# Designing a nanobody against a Tateyamaria Hpt domain

Target, an Hpt domain-containing protein from Tateyamaria (possibly one domain of it): MAIDHDALKKLLDIVGGDPEDLAEFIEDFIEIAPNLVAEMRDGSSAADWEKVRIAAHTLKSNAKDLGAPDLSELSKALEDQCKTGNTAESVVLIDQIAAQTTAATAGLSEIDPATL

Starting nanobody (VHH): QVQLVESGGGLVQAGGSLRLSCAVSGRTFSNYWVGWFRQAPGKEREFVATIRWRRGIILYADSVKGRFTISRDTAKNMVFLQMNSLKIEDTALYYCAVSLSISYSYMGDPNDYHYWGQGTQVTVSS

Predicted structure:
Amino acid sequence: MAIDHDALKKLLDIVGGDPEDLAEFIEDFIEIAPNLVAEMRDGSSAADWEKVRIAAHTLKSNAKDLGAPDLSELSKALEDQCKTGNTAESVVLIDQIAAQTTAATAGLSEIDPATL
Amino acid sequence: QVQLVESGGGLVQAGGSLRLSCAVSGRTFSNYWVGWFRQAPGKEREFVATIRWRRGIILYADSVKGRFTISRDTAKNMVFLQMNSLKIEDTALYYCAVSLSISYSYMGDPNDYHYWGQGTQVTVSS
């Protein structure tokens, strides 16, 4: 729901304190995350669960580091479904991930890296 | 698709130096990580170093800090691993890999890398 500013501050420290480097990571997330959701939908429709797993794994990692823990947890759940073959409810989970992706990208677009 | 071709491996005496190269070709991405992993016989693939393409942000494994340097040449689409003060324990097959992930926290995890080269052998002798 809300962007975790402490995660963004941690990322800023790790990349050397330059707000332009943090802005680059935010911009990359906003651009890539919808594409990962599209990969999940394409994979699910084709029963290509490895494709779904890879996209879910990537979004899980990206969302955690960029301060979207709810999106990260949903993505982890989808990754786990793909690993175990328990994919009966994957479409519902992908819809939830899509909604949280929209919310996370909107929240991140409002962050001013210079004021963290 | 991205293609990765490693080169520069070989036999070197302990304390010596070696420079690995990775040619990155194929589909252009706006940004990505290019990293080096290594795998000794009977061991799991181990993270060595990675570099974020656009701004050059670097992460190193603790075991190689101060001895290895990763760099890139954006004009040539090349990534390099300069390995100094080589130890017998550095003997391994070295892989170049590309991650489309943005995350820095998981860049040591091979599962976060989407494209892999075939590897180049480094053998360090006493």

The site is a helical surface where acidic target residues, including Glu24, Asp28 and Asp65, lie alongside hydrophobic ones such as Leu11, Ile14 and Phe25. The binder meets it with its loops CDR1, CDR2 and CDR3. Numbering runs sequentially along each chain, without an antibody scheme.

All structures and effects on binding described here are computed predictions, not laboratory measurements. Each mutant is made from the baseline, the best design so far, and compared with it.

## The acidic patch and the target's Phe25

The binder's Arg54 forms salt bridges with the target's Glu24 and Asp28. With Arg54Tyr, does the binder become less sticky?

Prediction: No, about equally sticky, so the baseline stays. The tyrosine only grazes Glu24 and the bridges disappear. They seem dispensable, perhaps because neighbouring binder arginines still face the acidic patch.

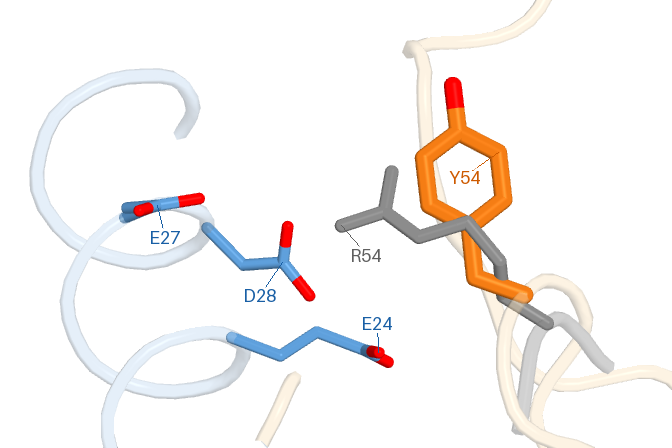
Arg54Tyr beside the target's Glu24, Glu27 and Asp28, with the old side chain gray, the new one orange and target residues blue. Dashes in these pictures mark polar contacts in a single prediction; a bond that most other predictions lack is treated as absent in the text.

The binder's Arg52 touches the target's Phe25 and Asp28, while its Ser101 hydrogen-bonds to Asn62. Its Ile102 lies among Phe25, Phe29 and Leu66, and its Tyr104 against Leu11, Ile14 and Asp65. Does binding get worse or better with Arg52Tyr, Ser101Ile, Ile102Met and Tyr104Met together?

Prediction: Most likely neither, and none is kept. The new Ile101 meets the target's Thr58 and Ser61 and Met102 reaches Ile32, but Tyr52 has no salt bridge and Met104 retains only Ile14. Gains and losses may cancel.

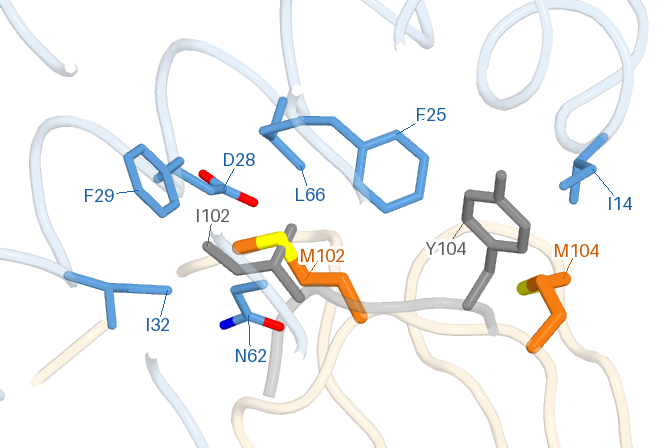
Ile102Met and Tyr104Met among target residues including Ile14, Phe25, Phe29 and Ile32.

The binder's Trp33 rests on the target's Phe25. Would Trp33His improve, impair or maintain binding?

Prediction: It likely maintains binding, and the baseline is unchanged. Histidine finds no lasting partner, which suggests that the larger ring's contact contributes little.

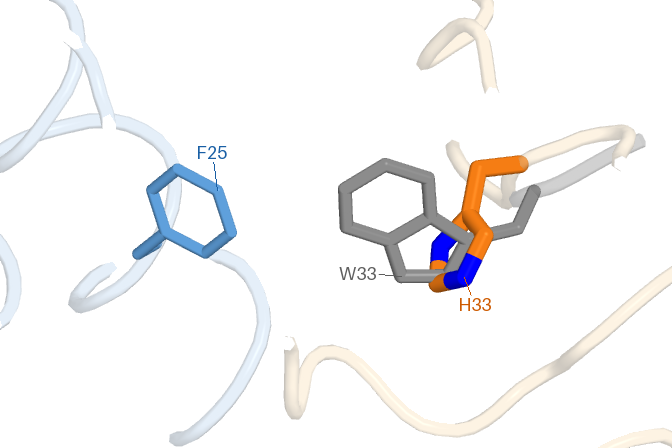
Trp33His beside the target's Phe25.

## CDR3 and its neighbouring contacts

The binder's Ser101 hydrogen-bonds to the target's Asn62. Does the Ser101Arg mutant hold on more tightly?

Prediction: Seemingly yes, and it becomes the baseline. Arginine lies against the target's Ser61 and forms a salt bridge with Asp65, while the backbone of the binder's Leu100 picks up a bond to Asn62. The likely benefit is a positive charge on a side chain long enough to reach the carboxylate.

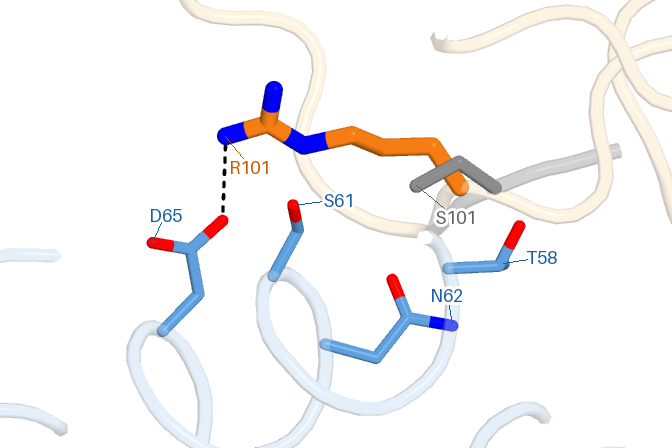
Ser101Arg with the target's Thr58, Ser61, Asn62 and Asp65.

In this baseline, the binder's Ser103 bonds to the target's Asp65, and its Tyr104 covers Val15 and Phe25. Its Asn111 has a backbone bond with His57, and its His114 touches Ile54. With Ser103Thr, Tyr104Pro, Asn111Asp and His114Val, does the binder become less sticky?

Prediction: No, it becomes stickier, and all four mutations enter the baseline. Thr103 keeps the Asp65 bond and adds the target's Leu11, Pro104 sits on Phe25, Asp111 keeps the backbone bond, and Val114 meets Ile54 and His57. The binder's Tyr115 also settles against Ile54. Better nonpolar packing is plausible, but no single mutation can be credited.

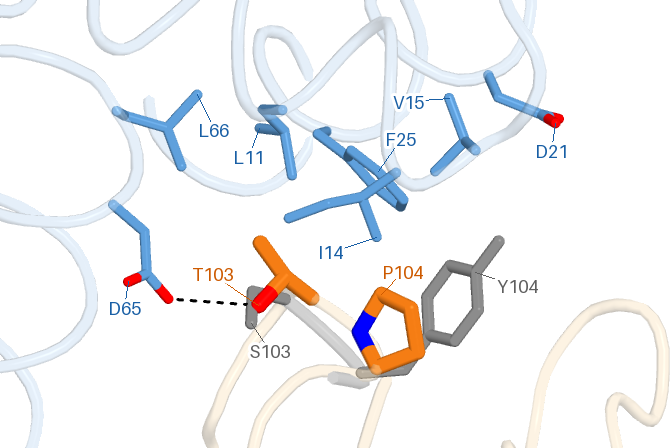
Ser103Thr and Tyr104Pro near target residues including Leu11, Val15, Phe25 and Asp65.

The binder's Arg52 now pairs with the target's Glu24 and Asp28, and its Ile102 nestles against Phe25, Asp28, Phe29 and Asn62. Its Ile58 and Asp109 make no stable contact. Is binding worse or better with Arg52Asp, Ile58Thr, Ile102Val and Asp109Glu?

Prediction: Most likely neither, so the baseline stands. Asp52 loses the salt bridges, Val102 exchanges the target's phenylalanines for Ile32, and the other two positions remain unengaged. The contacts do not readily explain why these losses are tolerated.

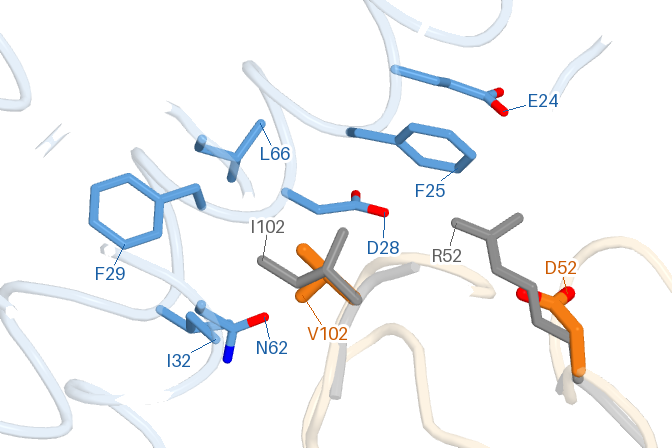
Ile102Val and Arg52Asp with target residues including Glu24, Phe25, Asp28 and Ile32.

The binder's Leu100 leans on the target's Thr58 and makes a backbone hydrogen bond with Asn62. Should Leu100His improve, impair or maintain binding?

Prediction: It likely maintains binding, and leucine stays. Histidine gives up the Thr58 contact but preserves the backbone bond, so leucine's particular shape appears unnecessary.

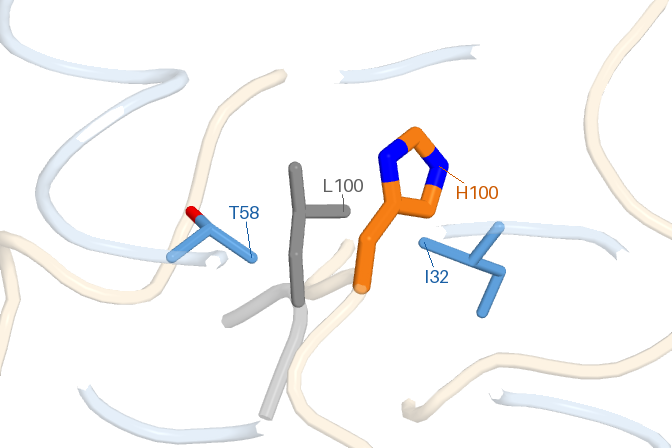
Leu100His near the target's Ile32 and Thr58.

The binder's Ser105 only brushes the target's Ile14. Does the Ser105Leu mutant grip more tightly?

Prediction: Seemingly yes, and it is the new baseline. Leucine packs against the target's Leu11 and Ile14, with no contact changes elsewhere. It probably buries hydrophobic surface that the small, polar serine leaves exposed.

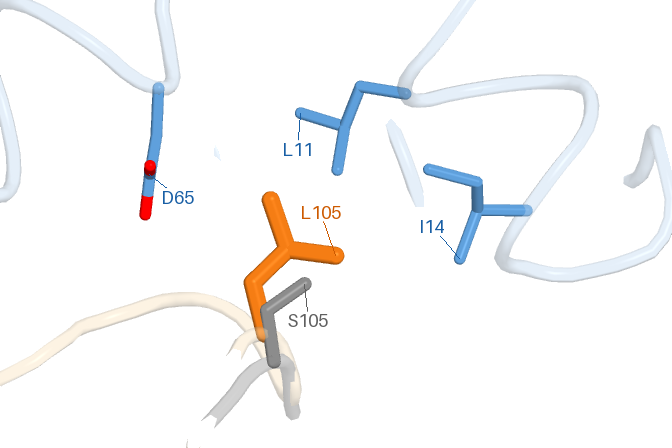
Ser105Leu with the target's Leu11, Ile14 and Asp65.

## CDR1 and the middle of CDR3

The binder's Phe29 lies on the target's Ile32, Asn35 and Leu36, and its Asn31 bonds to Asp28. Its Arg101 pairs with Asp65, and its Tyr115 touches Ile54. Do Phe29Val, Asn31Gly, Arg101Pro and Tyr115Trp make it less sticky?

Prediction: Yes, far less sticky, and the set is discarded. The binder shifts on the target: Val29 and Trp115 lose contact, Gly31 scarcely reaches Asp28, and Pro101 meets Ile32. Losing the Asp65 salt bridge and constraining the loop with proline could both matter, though this mutant cannot separate the causes.

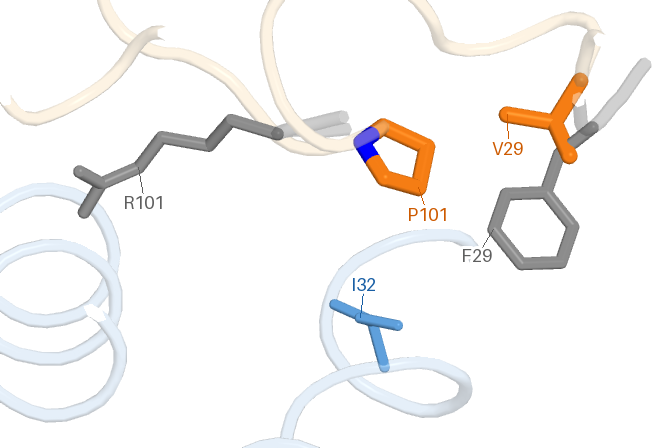
Arg101Pro and Phe29Val near the target's Ile32, with the old binder superimposed on the new pose.

The binder's Thr103 touches the target's Leu11 and Phe25 and hydrogen-bonds to Asp65. Does binding get worse or better with Thr103Gln?

Prediction: Worse, most likely, so threonine stays. Glutamine still touches Leu11 and Asp65 but loses both the hydrogen bond and the Phe25 contact. A flexible polar chain may fit this partly hydrophobic spot poorly.

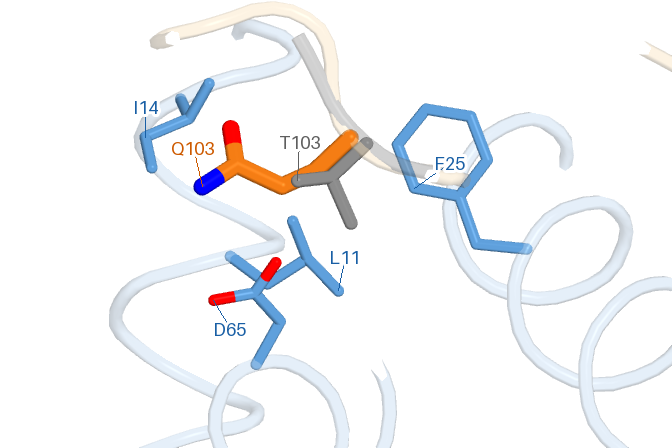
Thr103Gln with the target's Leu11, Ile14, Phe25 and Asp65.

The binder's Phe29 covers the target's Ile32, Asn35 and Leu36. Would Phe29Asp improve, impair or maintain binding?

Prediction: It likely maintains binding, and is not adopted. Aspartate makes no persistent contact, while the binder's Asn31 moves against Ile32. Either that compensates, or the aromatic ring adds little despite its visible packing.

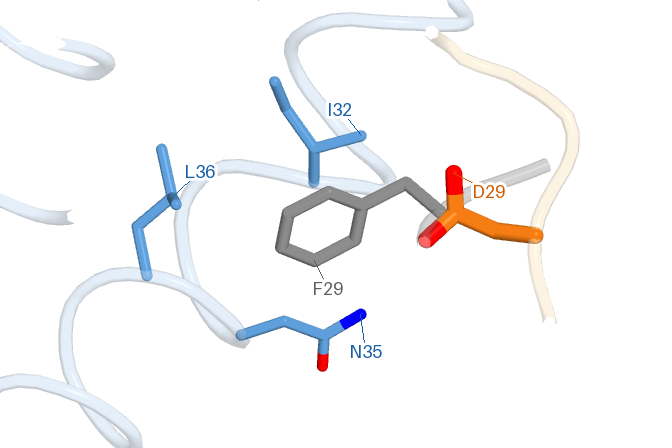
Phe29Asp beside the target's Ile32, Asn35 and Leu36.

Thr103Tyr replaces the binder threonine that contacts the target's Leu11, Phe25 and Asp65. Does this mutant hold on more tightly?

Prediction: Seemingly not; its grip stays similar, and the baseline remains. Tyrosine lacks the Asp65 bond but lies against the target's Ile14, Val15 and Phe25. That hydrophobic contact may make up for the missing bond in a way that glutamine cannot.

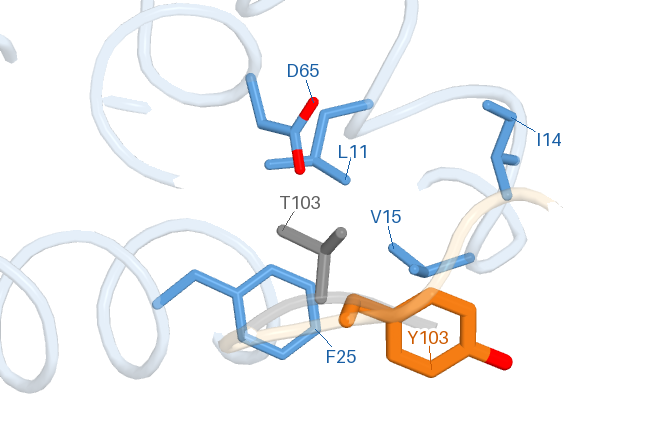
Thr103Tyr among the target's Leu11, Ile14, Val15, Phe25 and Asp65.

The binder's Ser30 bonds to the target's Glu31, and its Arg52 pairs with Glu24 and Asp28. Its Ile102 touches the target's Phe25 and Phe29, and its Pro104 rests on Val15 and Phe25. With Ser30Gly, Arg52Asp, Ile102Val and Pro104Asp, is the binder less sticky?

Prediction: No, about equally sticky, and none is carried forward. Gly30 and Asp104 only skim the target, Asp52 disengages, and Val102 meets Asp28, Ile32 and Asn62. The surviving backbone bond to Asn62 may help, but the contacts leave this tolerance largely unexplained.

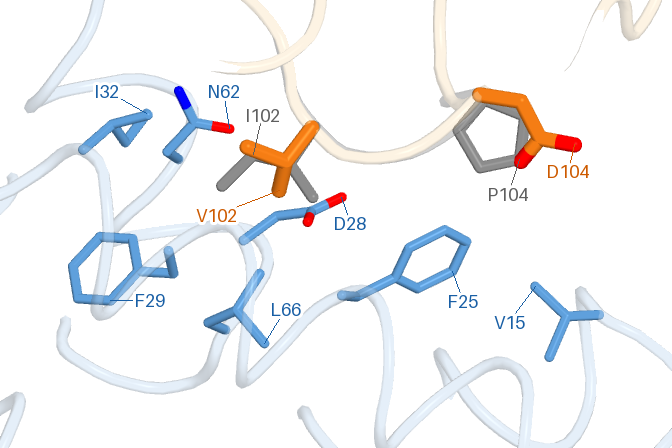
Ile102Val and Pro104Asp with target residues including Val15, Phe25, Ile32 and Asn62.

## The target surface from Ile54 to Asp65

The binder's Arg101 lies along the target's Ser61 and forms a salt bridge with Asp65. Does Arg101Met make binding worse or better?

Prediction: Far worse, most likely, so arginine stays. Methionine packs against the target's Thr58 and Ser61 but cannot pair with Asp65, and the binder's Phe29 and Arg52 lose some packing. Because methionine is also long and flexible, this single mutation points to the charge as arginine's main contribution.

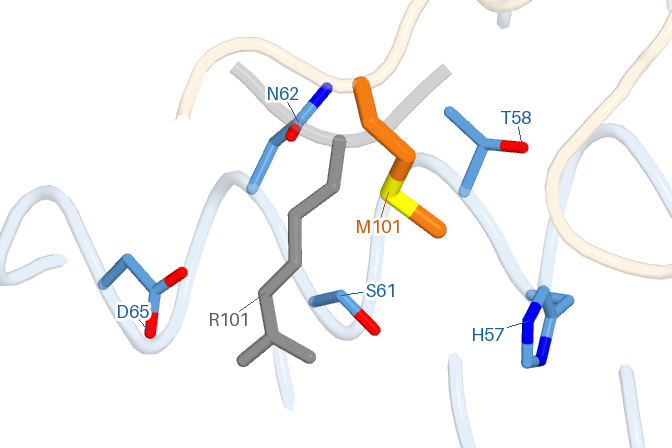
Arg101Met with the target's His57, Thr58, Ser61, Asn62 and Asp65.

The binder's Arg27 has no regular partner, while its Leu100 touches the target's Thr58, its Arg101 pairs with Asp65, and its Ile102 contacts the target's Phe25 and Phe29. Would Arg27Tyr, Leu100Phe, Arg101His and Ile102Val improve, impair or maintain binding?

Prediction: They likely impair it, and are dropped. Tyr27 grazes the target's Asn35, Phe100 loses Thr58, and Val102 trades the target's Phe29 for Leu66. His101 hydrogen-bonds to Asn62 and Asp65 without a salt bridge. Mostly neutral histidine may be an incomplete substitute for arginine, although the other mutations could contribute.

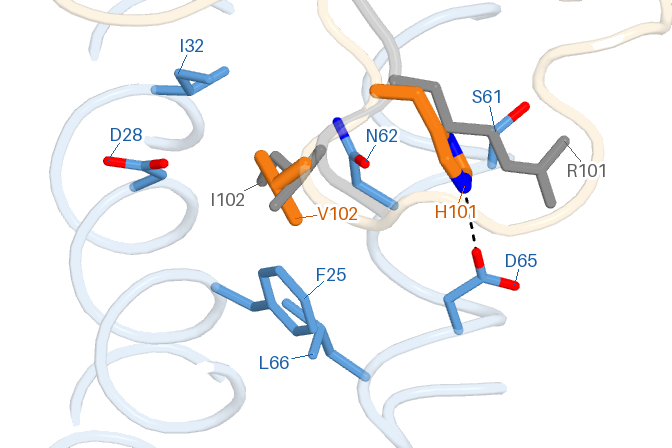
Ile102Val and Arg101His near target residues including Phe25, Ser61, Asn62 and Asp65.

The binder's Tyr115 rests against the target's Ile54. Does the Tyr115Asn mutant hold on more tightly?

Prediction: Seemingly not; its grip loosens, and tyrosine is retained. Asparagine has no stable contact, and the binder's Arg54 loses its bridge to the target's Asp28. The small polar side chain probably cannot replace the ring's packing.

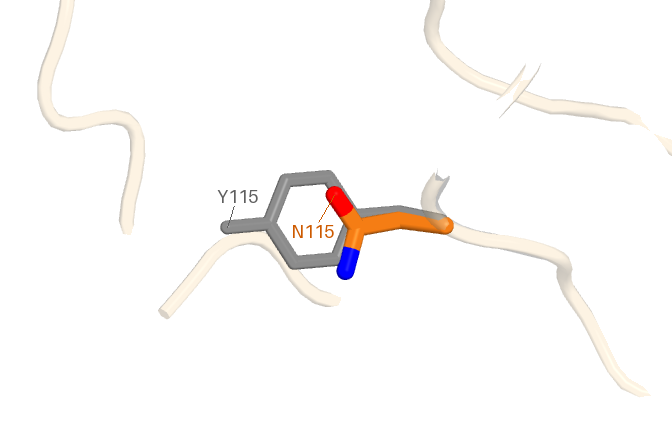
Tyr115Asn, with the old binder superimposed on the new pose and no target residue near enough to draw.

The binder's Leu100 touches the target's Thr58 and has a backbone bond with Asn62. With Leu100Asp, does the binder become less sticky?

Prediction: Yes, far less sticky, so the baseline holds. Aspartate retains the same contacts, which therefore cannot explain the drop. Since histidine is tolerated here, the cost may come from partly burying a negative charge against an already acidic target.

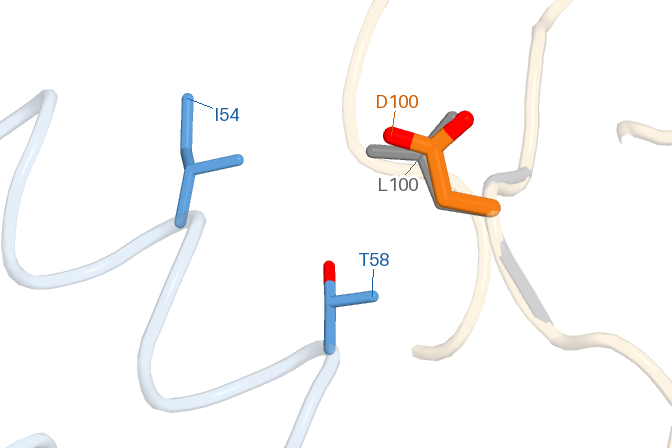
Leu100Asp beside the target's Ile54 and Thr58.

Tyr115Val replaces the binder ring that touches the target's Ile54 with a small hydrophobic side chain. Does binding get worse or better?

Prediction: Worse, most likely, and the mutation is not kept. Valine fails to engage the target, and the binder's Leu100 loses its contact with Thr58. Taken with asparagine, this suggests that the position needs tyrosine's reach and shape, beyond simple hydrophobicity.

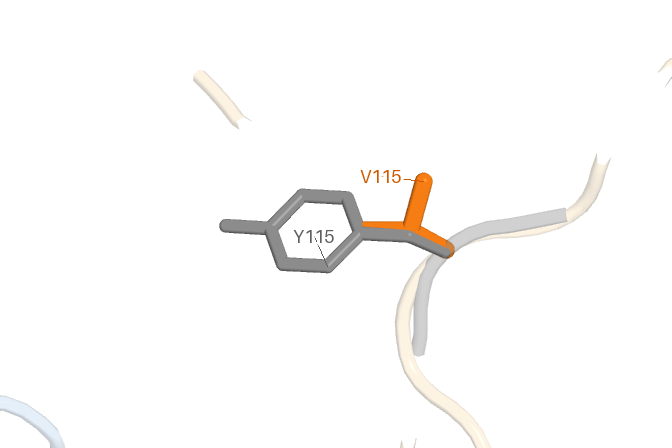
Tyr115Val, with the old binder overlaid on the new pose and no target residue close enough to show.

## The whole interface

The best design overall: QVQLVESGGGLVQAGGSLRLSCAVSGRTFSNYWVGWFRQAPGKEREFVATIRWRRGIILYADSVKGRFTISRDTAKNMVFLQMNSLKIEDTALYYCAVSLRITPLYMGDPDDYVYWGQGTQVTVSS

It carries Ser101Arg, Ser103Thr, Tyr104Pro, Ser105Leu, Asn111Asp and His114Val. It is predicted to bind far better than the starting nanobody, and its interface is modelled with confidence.

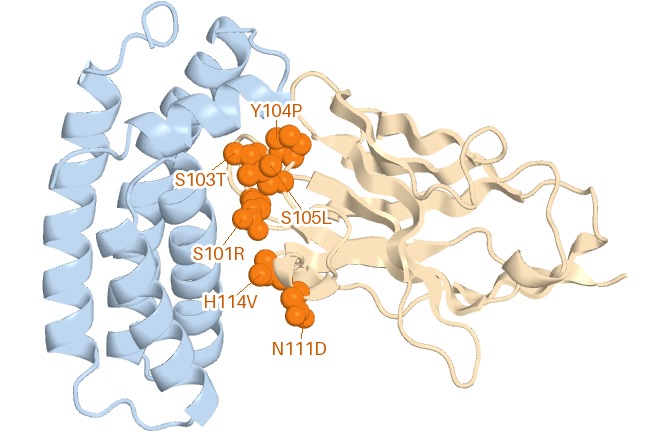
The final complex, with the target pale blue, the binder pale orange and side chains that differ from the start as orange spheres.

What does this target want from a binder? The predictions favor a CDR3 that combines a well-placed positive charge with hydrophobic packing. The clearest preferences are arginine at 101 for the target's Asp65, leucine at 105 for Leu11 and Ile14, and tyrosine at 115 for Ile54. The binder's Thr103, Pro104, Asp111 and Val114 are favored as a group, and position 103 also accepts tyrosine, which likewise touches the target's Phe25. Binder positions 100 and 102 supply backbone bonds to Asn62.

CDR1 and CDR2 appear more forgiving, since contacts from binder positions 29, 33, 52 and 54 can be lost with little predicted cost in the mutants examined. The predictions favor avoiding an uncharged residue at 101, aspartate at 100, glutamine at 103 and a small side chain at 115.